# Designing a Nanobody Against an ABM Domain Protein

The target was an ABM domain-containing protein from the Terrabacteria group.

Target sequence: MATFIGAFPVLPGKEDQARKFAQETMGRSEEFSASQKRGGVTKEEWSLQQSPMGSLVLVHFEAADVERAFATLAQSSEAFDVWFRGRVQEVSGVDLGAEPEGPPPEIILDWRA

Starting nanobody: QVQLQESGGGLVMTGGSLRLSCAVSGRTSNINGPAWFRQAPGKEREFVSGMIVWFGVKYSADSVKDRFTISRDKTKNTVYLQMNSLKPEDTAVYYCAANFFPFGVITFDPEFFDYWGQGTQVTVSS

Predicted starting complex, target first:
């Protein structure tokens, strides 16, 4: 099992849309579970961090292979996955179908009981 | 230090196009959030368009979002603003700006930008 922890931007004024996107995703629970299974994802959580300088969604997920999880979502033509990438782009401006240019997050401490 | 120098302003007719350039020099490896602002006489400086380099995210003010596009040429350390379908209300001094950090933050507030160019005049005539 591998872990991803990363931050995604929130476009100004889209904080409530980020909350609604999370609620819509959980409301489509069977489709979301199928999407997570396709990517090998076994746990995911989002947290909204606001500040005077802007907002971020902090994403934590666990998967068999983090790169495969992203690649599967990026390349999928499943209706839910297309909708999901579109909502990410609406809230954050990020196109999950494209290759990011920045360095990936690095896990620097990983402890479990 | 980072230095920003705009060019490409001028006089253009309503409906025309113009491309602004912003040459970035100095410690450019730390710039993550380039943006364009503008200021018309007697008005406050307002956000036009910006980007987050690491994610390839681009965002624009509603008044220009279908007409103006920010872009960057990594090899030339240059930021551009492509301005199409220009209107008289676009007349202003245009400023290139950049923030040094934070990672992933998007803001319209000029107070959160650390570096500014001298500005270039764009005049759109009827």
């Amino acid at each position: 099992m591998a872990t991803f922890i990363g931050a995604f931007p929130v476009l100004p004024g889209k904080e409530d849309q980020a909350r609604k996107f999370a609620q819509e995703t959980m409301g489509r629970s069977e489709e979301f579970s199928a999407s997570q299974k396709r990517g090998g994802v076994t746990k995911e959580e989002w947290s909204l961090q606001q500040s005077p300088m802007g907002s971020l969604v902090l994403v934590h997920f666990e998967a068999a292979d983090v790169e495969r999880a992203f690649a599967t979502l990026a390349q999928s033509s499943e209706a839910f996955d297309v909708w999901f990438r579109g909502r990410v782009q609406e809230v954050s401006g990020v196109d999950l179908g494209a290759e990011p240019e920045g360095p990936p997050p690095e896990i620097i401490l990983d402890w479990r009981a | 230090q980072v230095q920003l120098q705009e060019s490409g302003g001028g006089l253009v007719m309503t409906g025309g196009s113009l491309r602004l350039s912003c040459a970035v020099s100095g410690r450019t490896s730390n710039i993550n959030g380039p943006a364009w602002f503008r200021q018309a006489p007697g008005k406050e400086r307002e956000f036009v368009s910006g980007m987050i380099v690491w994610f390839g995210v681009k965002y624009s003010a509603d008044s220009v979002k279908d007409r103006f596009t920010i872009s960057r040429d990594k090899t030339k350390n240059t930021v551009y603003l492509q301005m199409n379908s220009l209107k008289p209300e676009d007349t202003a001094v245009y400023y290139c700006a950049a923030n040094f950090f934070p990672f992933g933050v998007i803001t319209f507030d000029p107070e959160f930008f650390d570096y500014w160019g001298q500005g270039t005049q764009v005049t759109v005539s009827s």

The site considered here included the target's strand residues Ala7 to Pro9, Gly54 to Leu56, and loops bearing Leu11, Pro12, Pro52, Met53, Gly93, Val94 and Pro100 to Pro105. Numbering is sequential along each chain and follows no antibody scheme.

All structures and binding effects below, however reasonable they look, were computed rather than measured. Each round mutated the baseline, meaning the best design up to that point. The first baseline was the starting nanobody, which could not be placed reliably on the target.

## The CDR2 and CDR3 loops

In round 1, the CDR2 mutation F55I gave a poorer predicted binder. It exchanged a flat aromatic ring for a smaller, branched side chain. Neither design had a dependable pose, so contacts could not explain the loss.

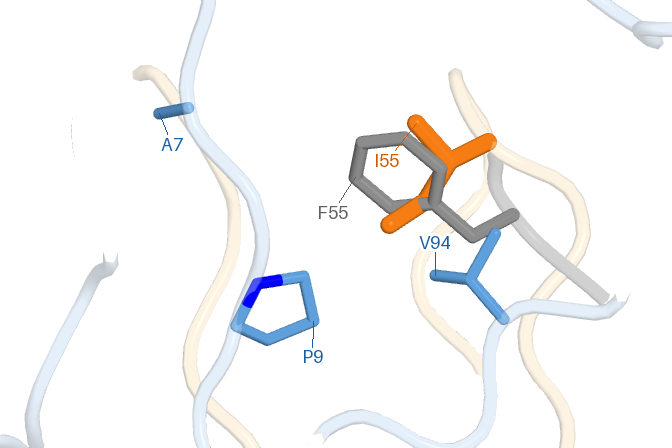
F55I, with the old side chain in gray, the new one in orange, and target Ala7, Pro9 and Val94 in blue. Dashes in these pictures mark polar contacts in a single prediction; the discussion ignores those that don't recur across predictions.

Round 2 tried V105N in CDR3, and predicted binding was about the same. With either the nonpolar valine or the polar amide, the nanobody's position remained uncertain, and the starting design stayed the baseline.

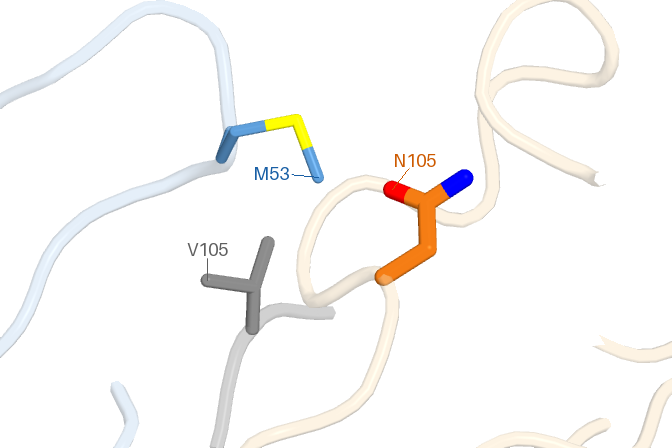
V105N near target Met53, with the old binder laid onto the new pose.

Round 3 combined W54Y in CDR2 with G104L in CDR3, and the design was predicted to bind better. A defined pose emerged, in which binder Tyr54 grazed target Glu101 and Pro103 while binder Leu104 rested against target Leu56. Leucine supplied nonpolar surface that glycine lacked, and tyrosine offered a smaller ring tipped with a hydroxyl. Their contributions could not be separated, and both entered the baseline.

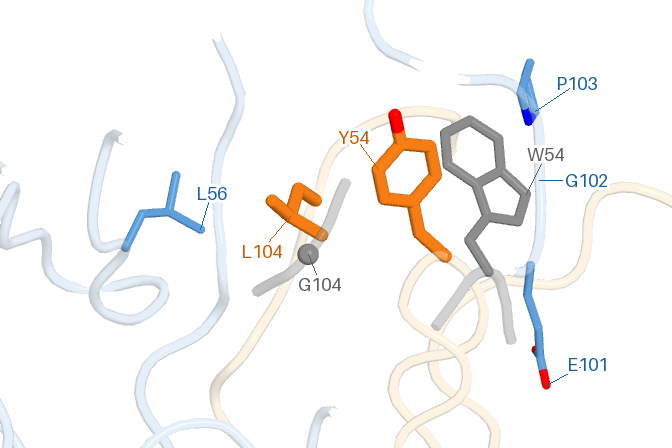
W54Y and G104L with target Leu56, Glu101, Gly102 and Pro103.

## CDR3 and the target loops around Pro12 and Met53

The F112L mutant of round 4 scored about level with the baseline. Binder Phe112 had touched target Pro52 and Met53. Leucine kept the Met53 contact, and binder Thr107 came to lie against target Gly54. A smaller hydrophobic residue seemed adequate here, but it was not adopted.

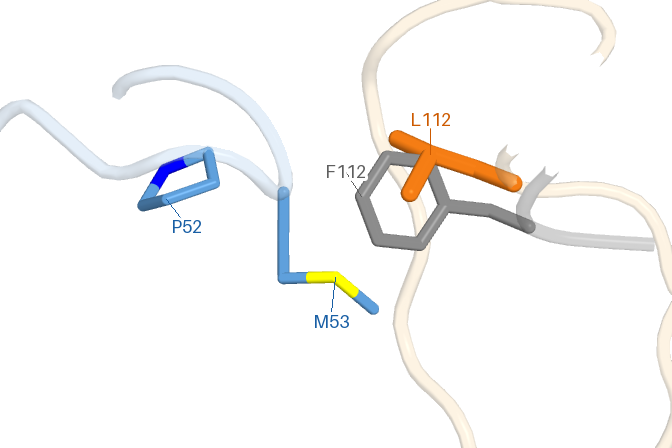
F112L beside target Pro52 and Met53.

With I106E, in round 5, the nanobody was predicted to bind more weakly. Binder Ile106 had nestled against target Pro9, Gly54, Ser55 and Leu56, with a main-chain hydrogen bond to Met53. The mutant could no longer be placed with confidence, plausibly because a carboxylate is costly to bury in such uncharged surroundings.

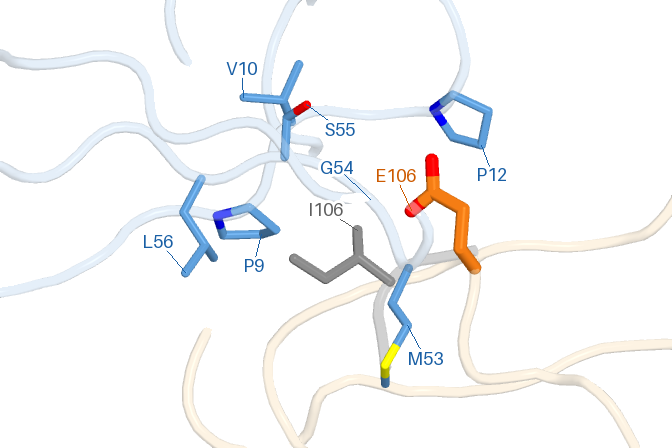
I106E among target Pro9, Val10, Pro12 and Met53 to Leu56.

Round 6 introduced E111D, which was expected to be a much stronger binder and became the baseline. Neither acid made lasting contact with the target, yet the interface rearranged. Binder Ile52 met target Pro9, and binder Tyr54 settled against target Pro100 and formed a main-chain hydrogen bond with Glu101. Meanwhile, binder Ile106 left target Gly54 and Leu56 and lost its bond to Met53. Shortening the side chain by one methylene apparently acted indirectly, perhaps by reshaping CDR3 so that CDR2 could sit closer.

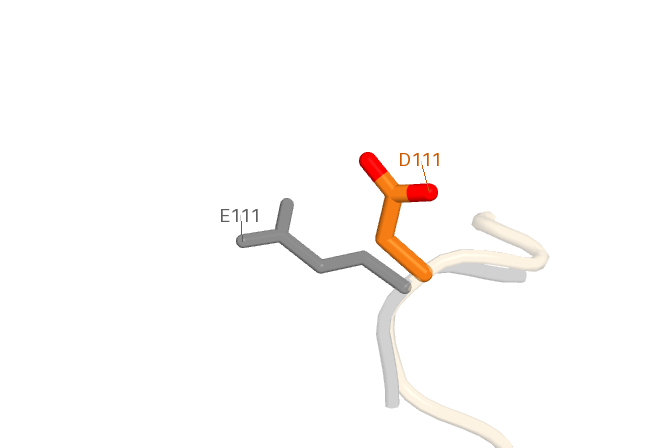
E111D, with the old binder laid onto the new pose and no target residue near enough to draw.

In round 7, the F112I mutant was predicted to bind far worse. Binder Phe112 had leaned on target Met53, whereas isoleucine found no stable partner. The CDR2 contacts gained in round 6 also vanished. Binder Phe55 reached target Ala7, binder Leu104 returned to target Leu56, and binder Ile106 recovered its bond to target Met53, but these did not compensate. Since leucine had been tolerated, isoleucine's branching next to the backbone may have been the problem, although the two were tested on different baselines.

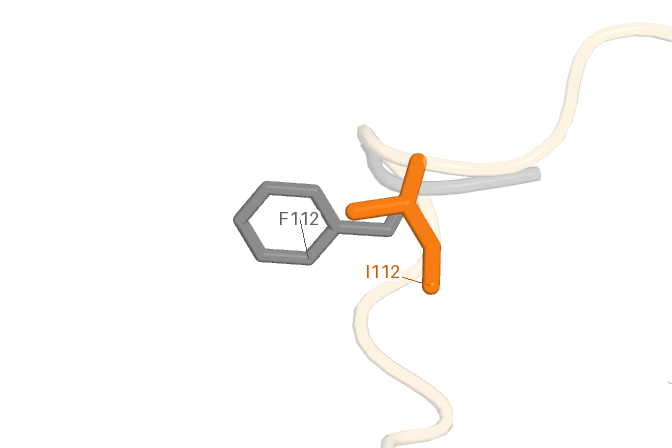
F112I, with the old binder superimposed on the new pose and no target residue within drawing range.

F108T, in round 8, produced a better predicted binder and was carried forward. Threonine touched target Pro12, as phenylalanine had. The gains lay elsewhere in CDR3, where binder Phe103 engaged target Met53 and binder Phe112 regained target Pro52. Removing a bulky ring may have let the loop fit more snugly.

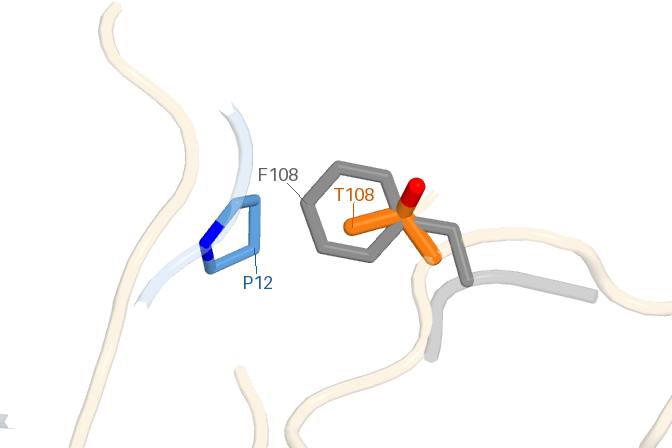
F108T next to target Pro12.

## The target's Phe8 to Pro12 stretch and its neighbors

Round 9 paired G33S in CDR1 with F55W in CDR2 and left predicted binding essentially unchanged. Binder position 33 had no persistent target contact in either form. Binder Trp55 kept the phenylalanine's contacts with target Phe8, Pro9 and Val94 and extended to Pro100. There appeared to be room for the larger ring, but the pair offered no advantage and was set aside.

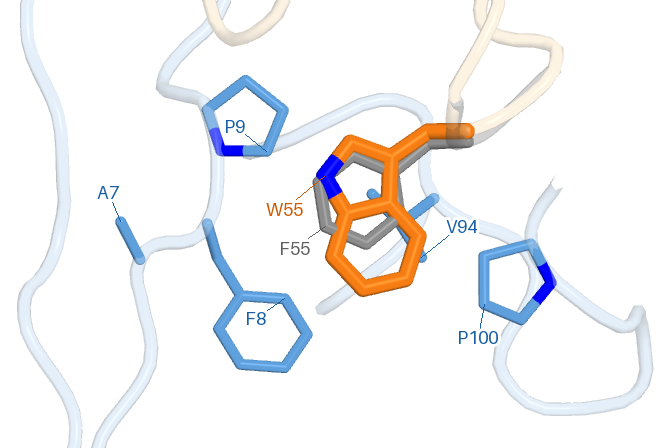
F55W against target Ala7, Phe8, Pro9, Val94 and Pro100.

The I106F mutant of round 10 was expected to be neither stronger nor weaker than the baseline. By this stage binder Ile106 lay against target Pro12, and phenylalanine did the same. Either nonpolar side chain evidently suited the proline ring, and isoleucine was retained.

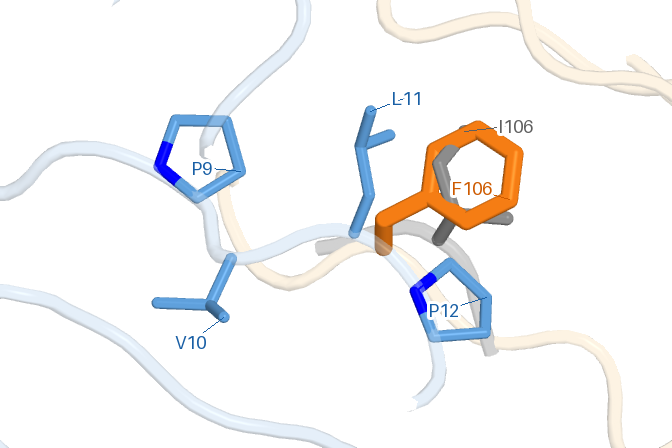
I106F alongside target Pro9, Val10, Leu11 and Pro12.

In round 11, T107S again gave a comparable predicted binder. Binder Thr107 had both touched target Met53 and hydrogen-bonded to its backbone. Serine preserved the bond without the packing, suggesting that threonine's methyl group added little. The baseline did not change.

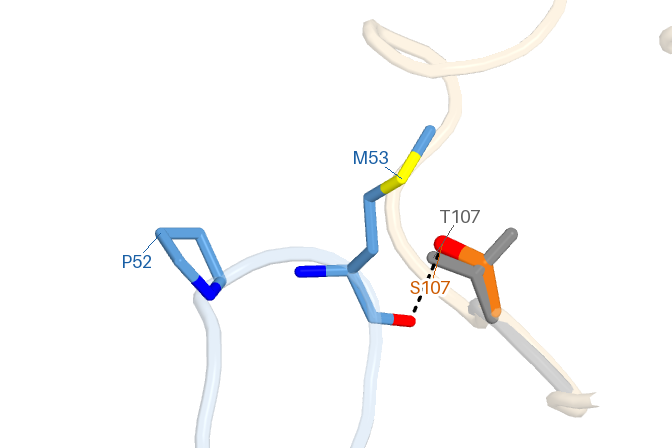
T107S with target Pro52 and Met53.

Round 12 tested I106M, which scored below the baseline. Where isoleucine had met target Pro12, methionine stretched along Pro9, Val10, Leu11 and Pro12. However, binder Ile52, Tyr59 and Thr108 lost their respective contacts with target Pro9, Leu11 and Pro12. The long, flexible side chain seemed to gain surface by displacing its neighbors, which illustrates why a mutation must be judged across the whole interface.

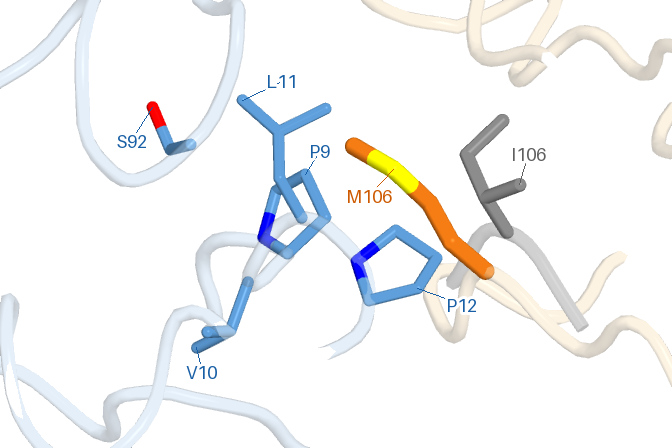
I106M with target Pro9 to Pro12 and Ser92.

## The target loops around Val94 and Glu101, and the adjoining strands

After G33R and V53R were made together in round 13, the design was predicted to bind far more weakly. Binder Gly33 had lacked any consistent target contact, and binder Val53 had only brushed target Glu101. Although an arginine might have paired with that acid, the mutant had no reliable pose. Added bulk or charge may have disturbed the binding loops, but neither mutation could be blamed alone.

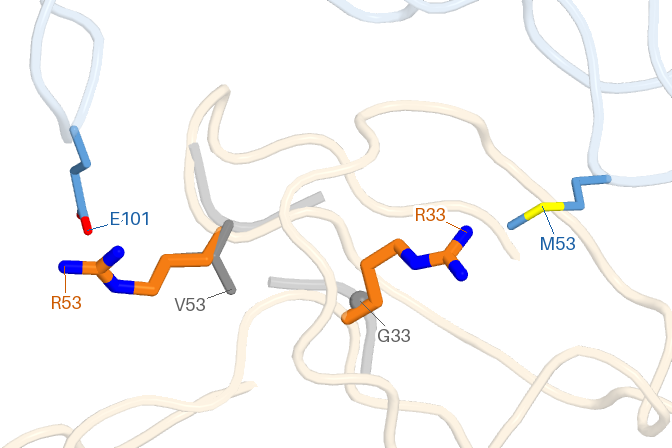
V53R and G33R with target Met53 and Glu101.

Y54V, in round 14, yielded a much poorer predicted binder. Binder Tyr54 had lain along target Pro100, Glu101 and Gly102, hydrogen-bonding to the backbone at Glu101 and Pro103. Valine merely skimmed Glu101 and Gly102. Binder Phe55 also lost target Phe8, and the salt bridge from binder Arg72 to target Glu101 broke. The ring probably held this target loop in a position that other contacts depended on.

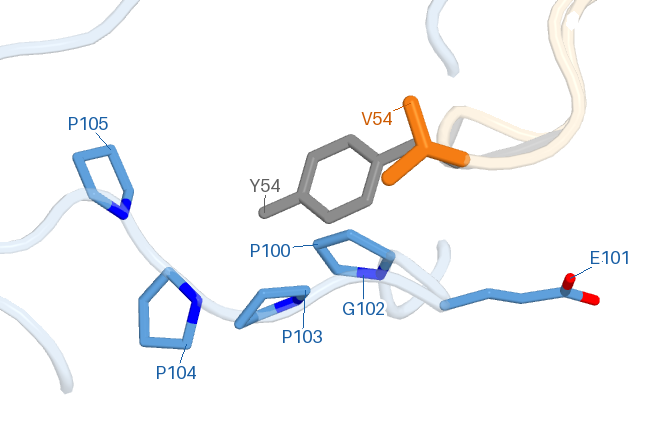
Y54V beside the target loop from Pro100 to Pro105.

Round 15 brought L104F, with no appreciable change in predicted binding. Binder Leu104 now made only glancing contact with target Ala7, Pro9 and Leu56. Phenylalanine sat more firmly against Ala7, but that apparently contributed little, and leucine stayed.

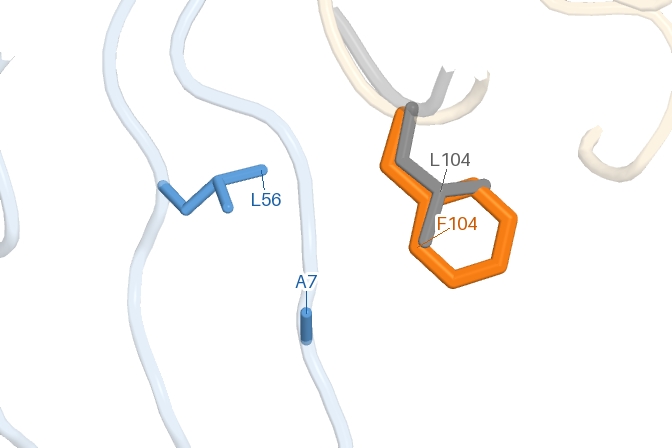
L104F near target Ala7 and Leu56.

The V57L mutant of round 16 was expected to be a far weaker binder. Binder Val57 had fitted against target Gly93 and Val94, whereas leucine lost Val94. Both are hydrophobic, so shape was the likely cause: leucine is longer and branches farther from the backbone, which may not suit a close approach to this loop.

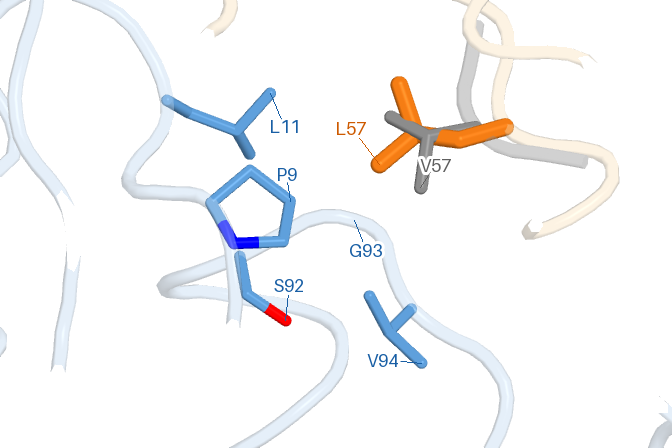
V57L with target Pro9, Leu11, Ser92, Gly93 and Val94.

Round 17 joined F55W with T107S, and the design scored on a par with the baseline. Binder Trp55 again added target Pro100 to its contacts with Phe8, Pro9 and Val94. Binder Ser107 kept the hydrogen bond to target Met53 while giving up the packing. Taken with rounds 9 and 11, this suggested that both mutations were simply tolerated, and neither was kept.

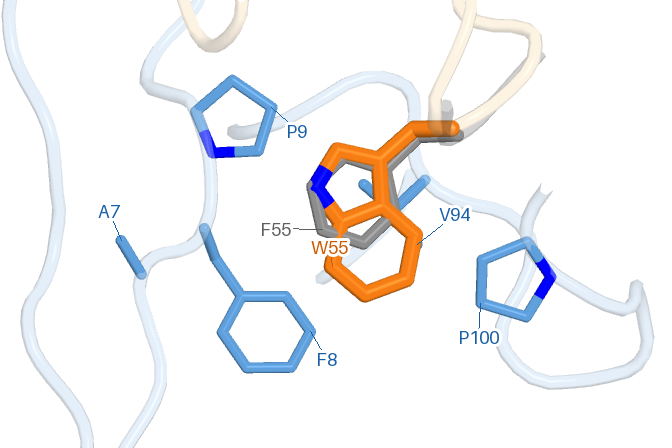
F55W amid target Ala7 to Pro9, Val94 and Pro100.

In round 18, Y54F was predicted to bind worse. Phenylalanine preserved the contacts with target Pro100, Glu101 and Gly102, along with the main-chain bond to Glu101, but lost the hydrogen bond to the backbone of Pro103. Because the residues differ only by a hydroxyl, this pointed to a useful role for that group. The larger loss with valine suggested that the ring mattered as well.

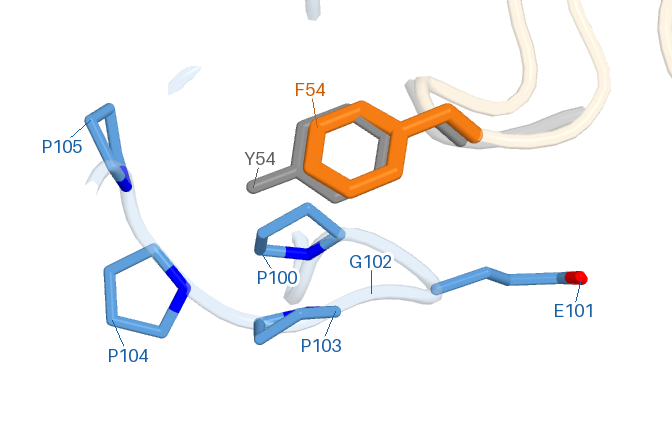
Y54F along target Pro100 to Pro105.

## CDR3 against the target's Met53 to Leu56 segment

Round 19 made F103L and V105I, and the design was predicted to bind about as tightly as the baseline. Binder Leu103 touched target Met53, as phenylalanine had. Binder Ile105 retained valine's contacts with target Gly54 and Leu56 but lost Met53, while binder Leu104 gained a firmer contact with target Ala7. This patch seemed to accept some redistribution of nonpolar bulk, and the baseline stood.

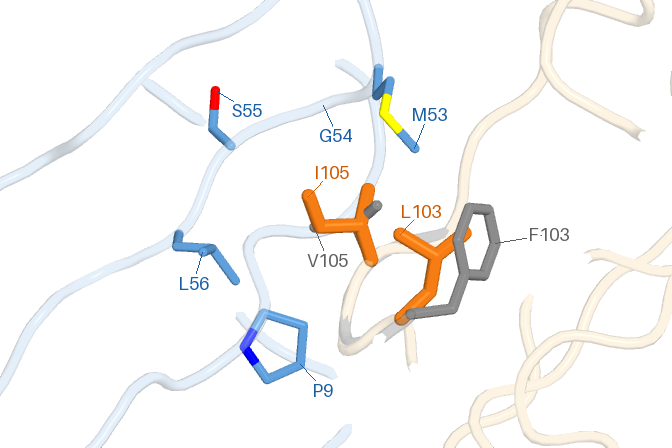
V105I and F103L with target Pro9 and Met53 to Leu56.

## The interface as a whole

The best design was the baseline established in round 8, carrying W54Y, G104L, F108T and E111D. It was predicted to bind far better than the starting nanobody, through a confidently modelled interface.

Final sequence: QVQLQESGGGLVMTGGSLRLSCAVSGRTSNINGPAWFRQAPGKEREFVSGMIVYFGVKYSADSVKDRFTISRDKTKNTVYLQMNSLKPEDTAVYYCAANFFPFLVITTDPDFFDYWGQGTQVTVSS

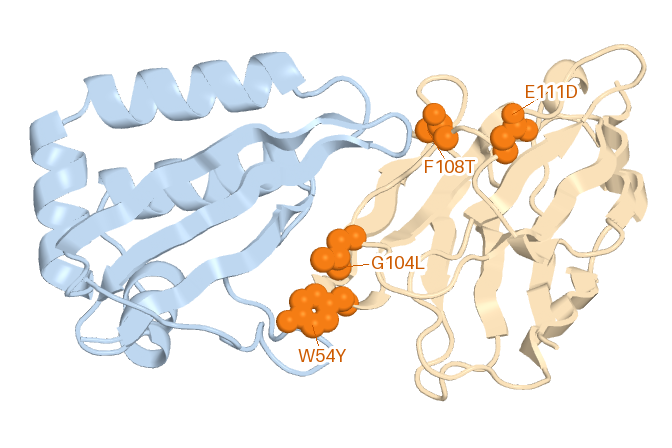
The final complex, with the target in pale blue, the binder in pale orange, and side chains that differ from the start as orange spheres.

The predictions favored a binder that covered this proline-rich surface with closely fitting nonpolar side chains and hydrogen-bonded to the target's backbone. In CDR2, that meant tyrosine at 54, for both its ring and its hydroxyl, an aromatic residue at 55 against target Phe8, Pro9 and Val94, and a compact valine at 57. Binder Ile52, Tyr59 and the salt-bridging framework residue Arg72 added contacts but were never varied.

In CDR3, the predictions favored hydrophobic residues at 103, 105 and 112 around the target's Pro52 to Leu56 segment, and a small hydroxyl-bearing residue at 107. Against target Pro12, isoleucine or phenylalanine served at binder position 106, and threonine was preferred to phenylalanine at 108. Aspartate was strongly preferred to glutamate at 111, despite making no lasting target contact.

By the same predictions, the choices to avoid were valine or phenylalanine at binder position 54, leucine at 57, glutamate or methionine at 106, isoleucine at 55 or 112, and arginines together at 33 and 53. Several of these looked conservative, so matching a side chain's shape appeared to matter as much as keeping its chemical class.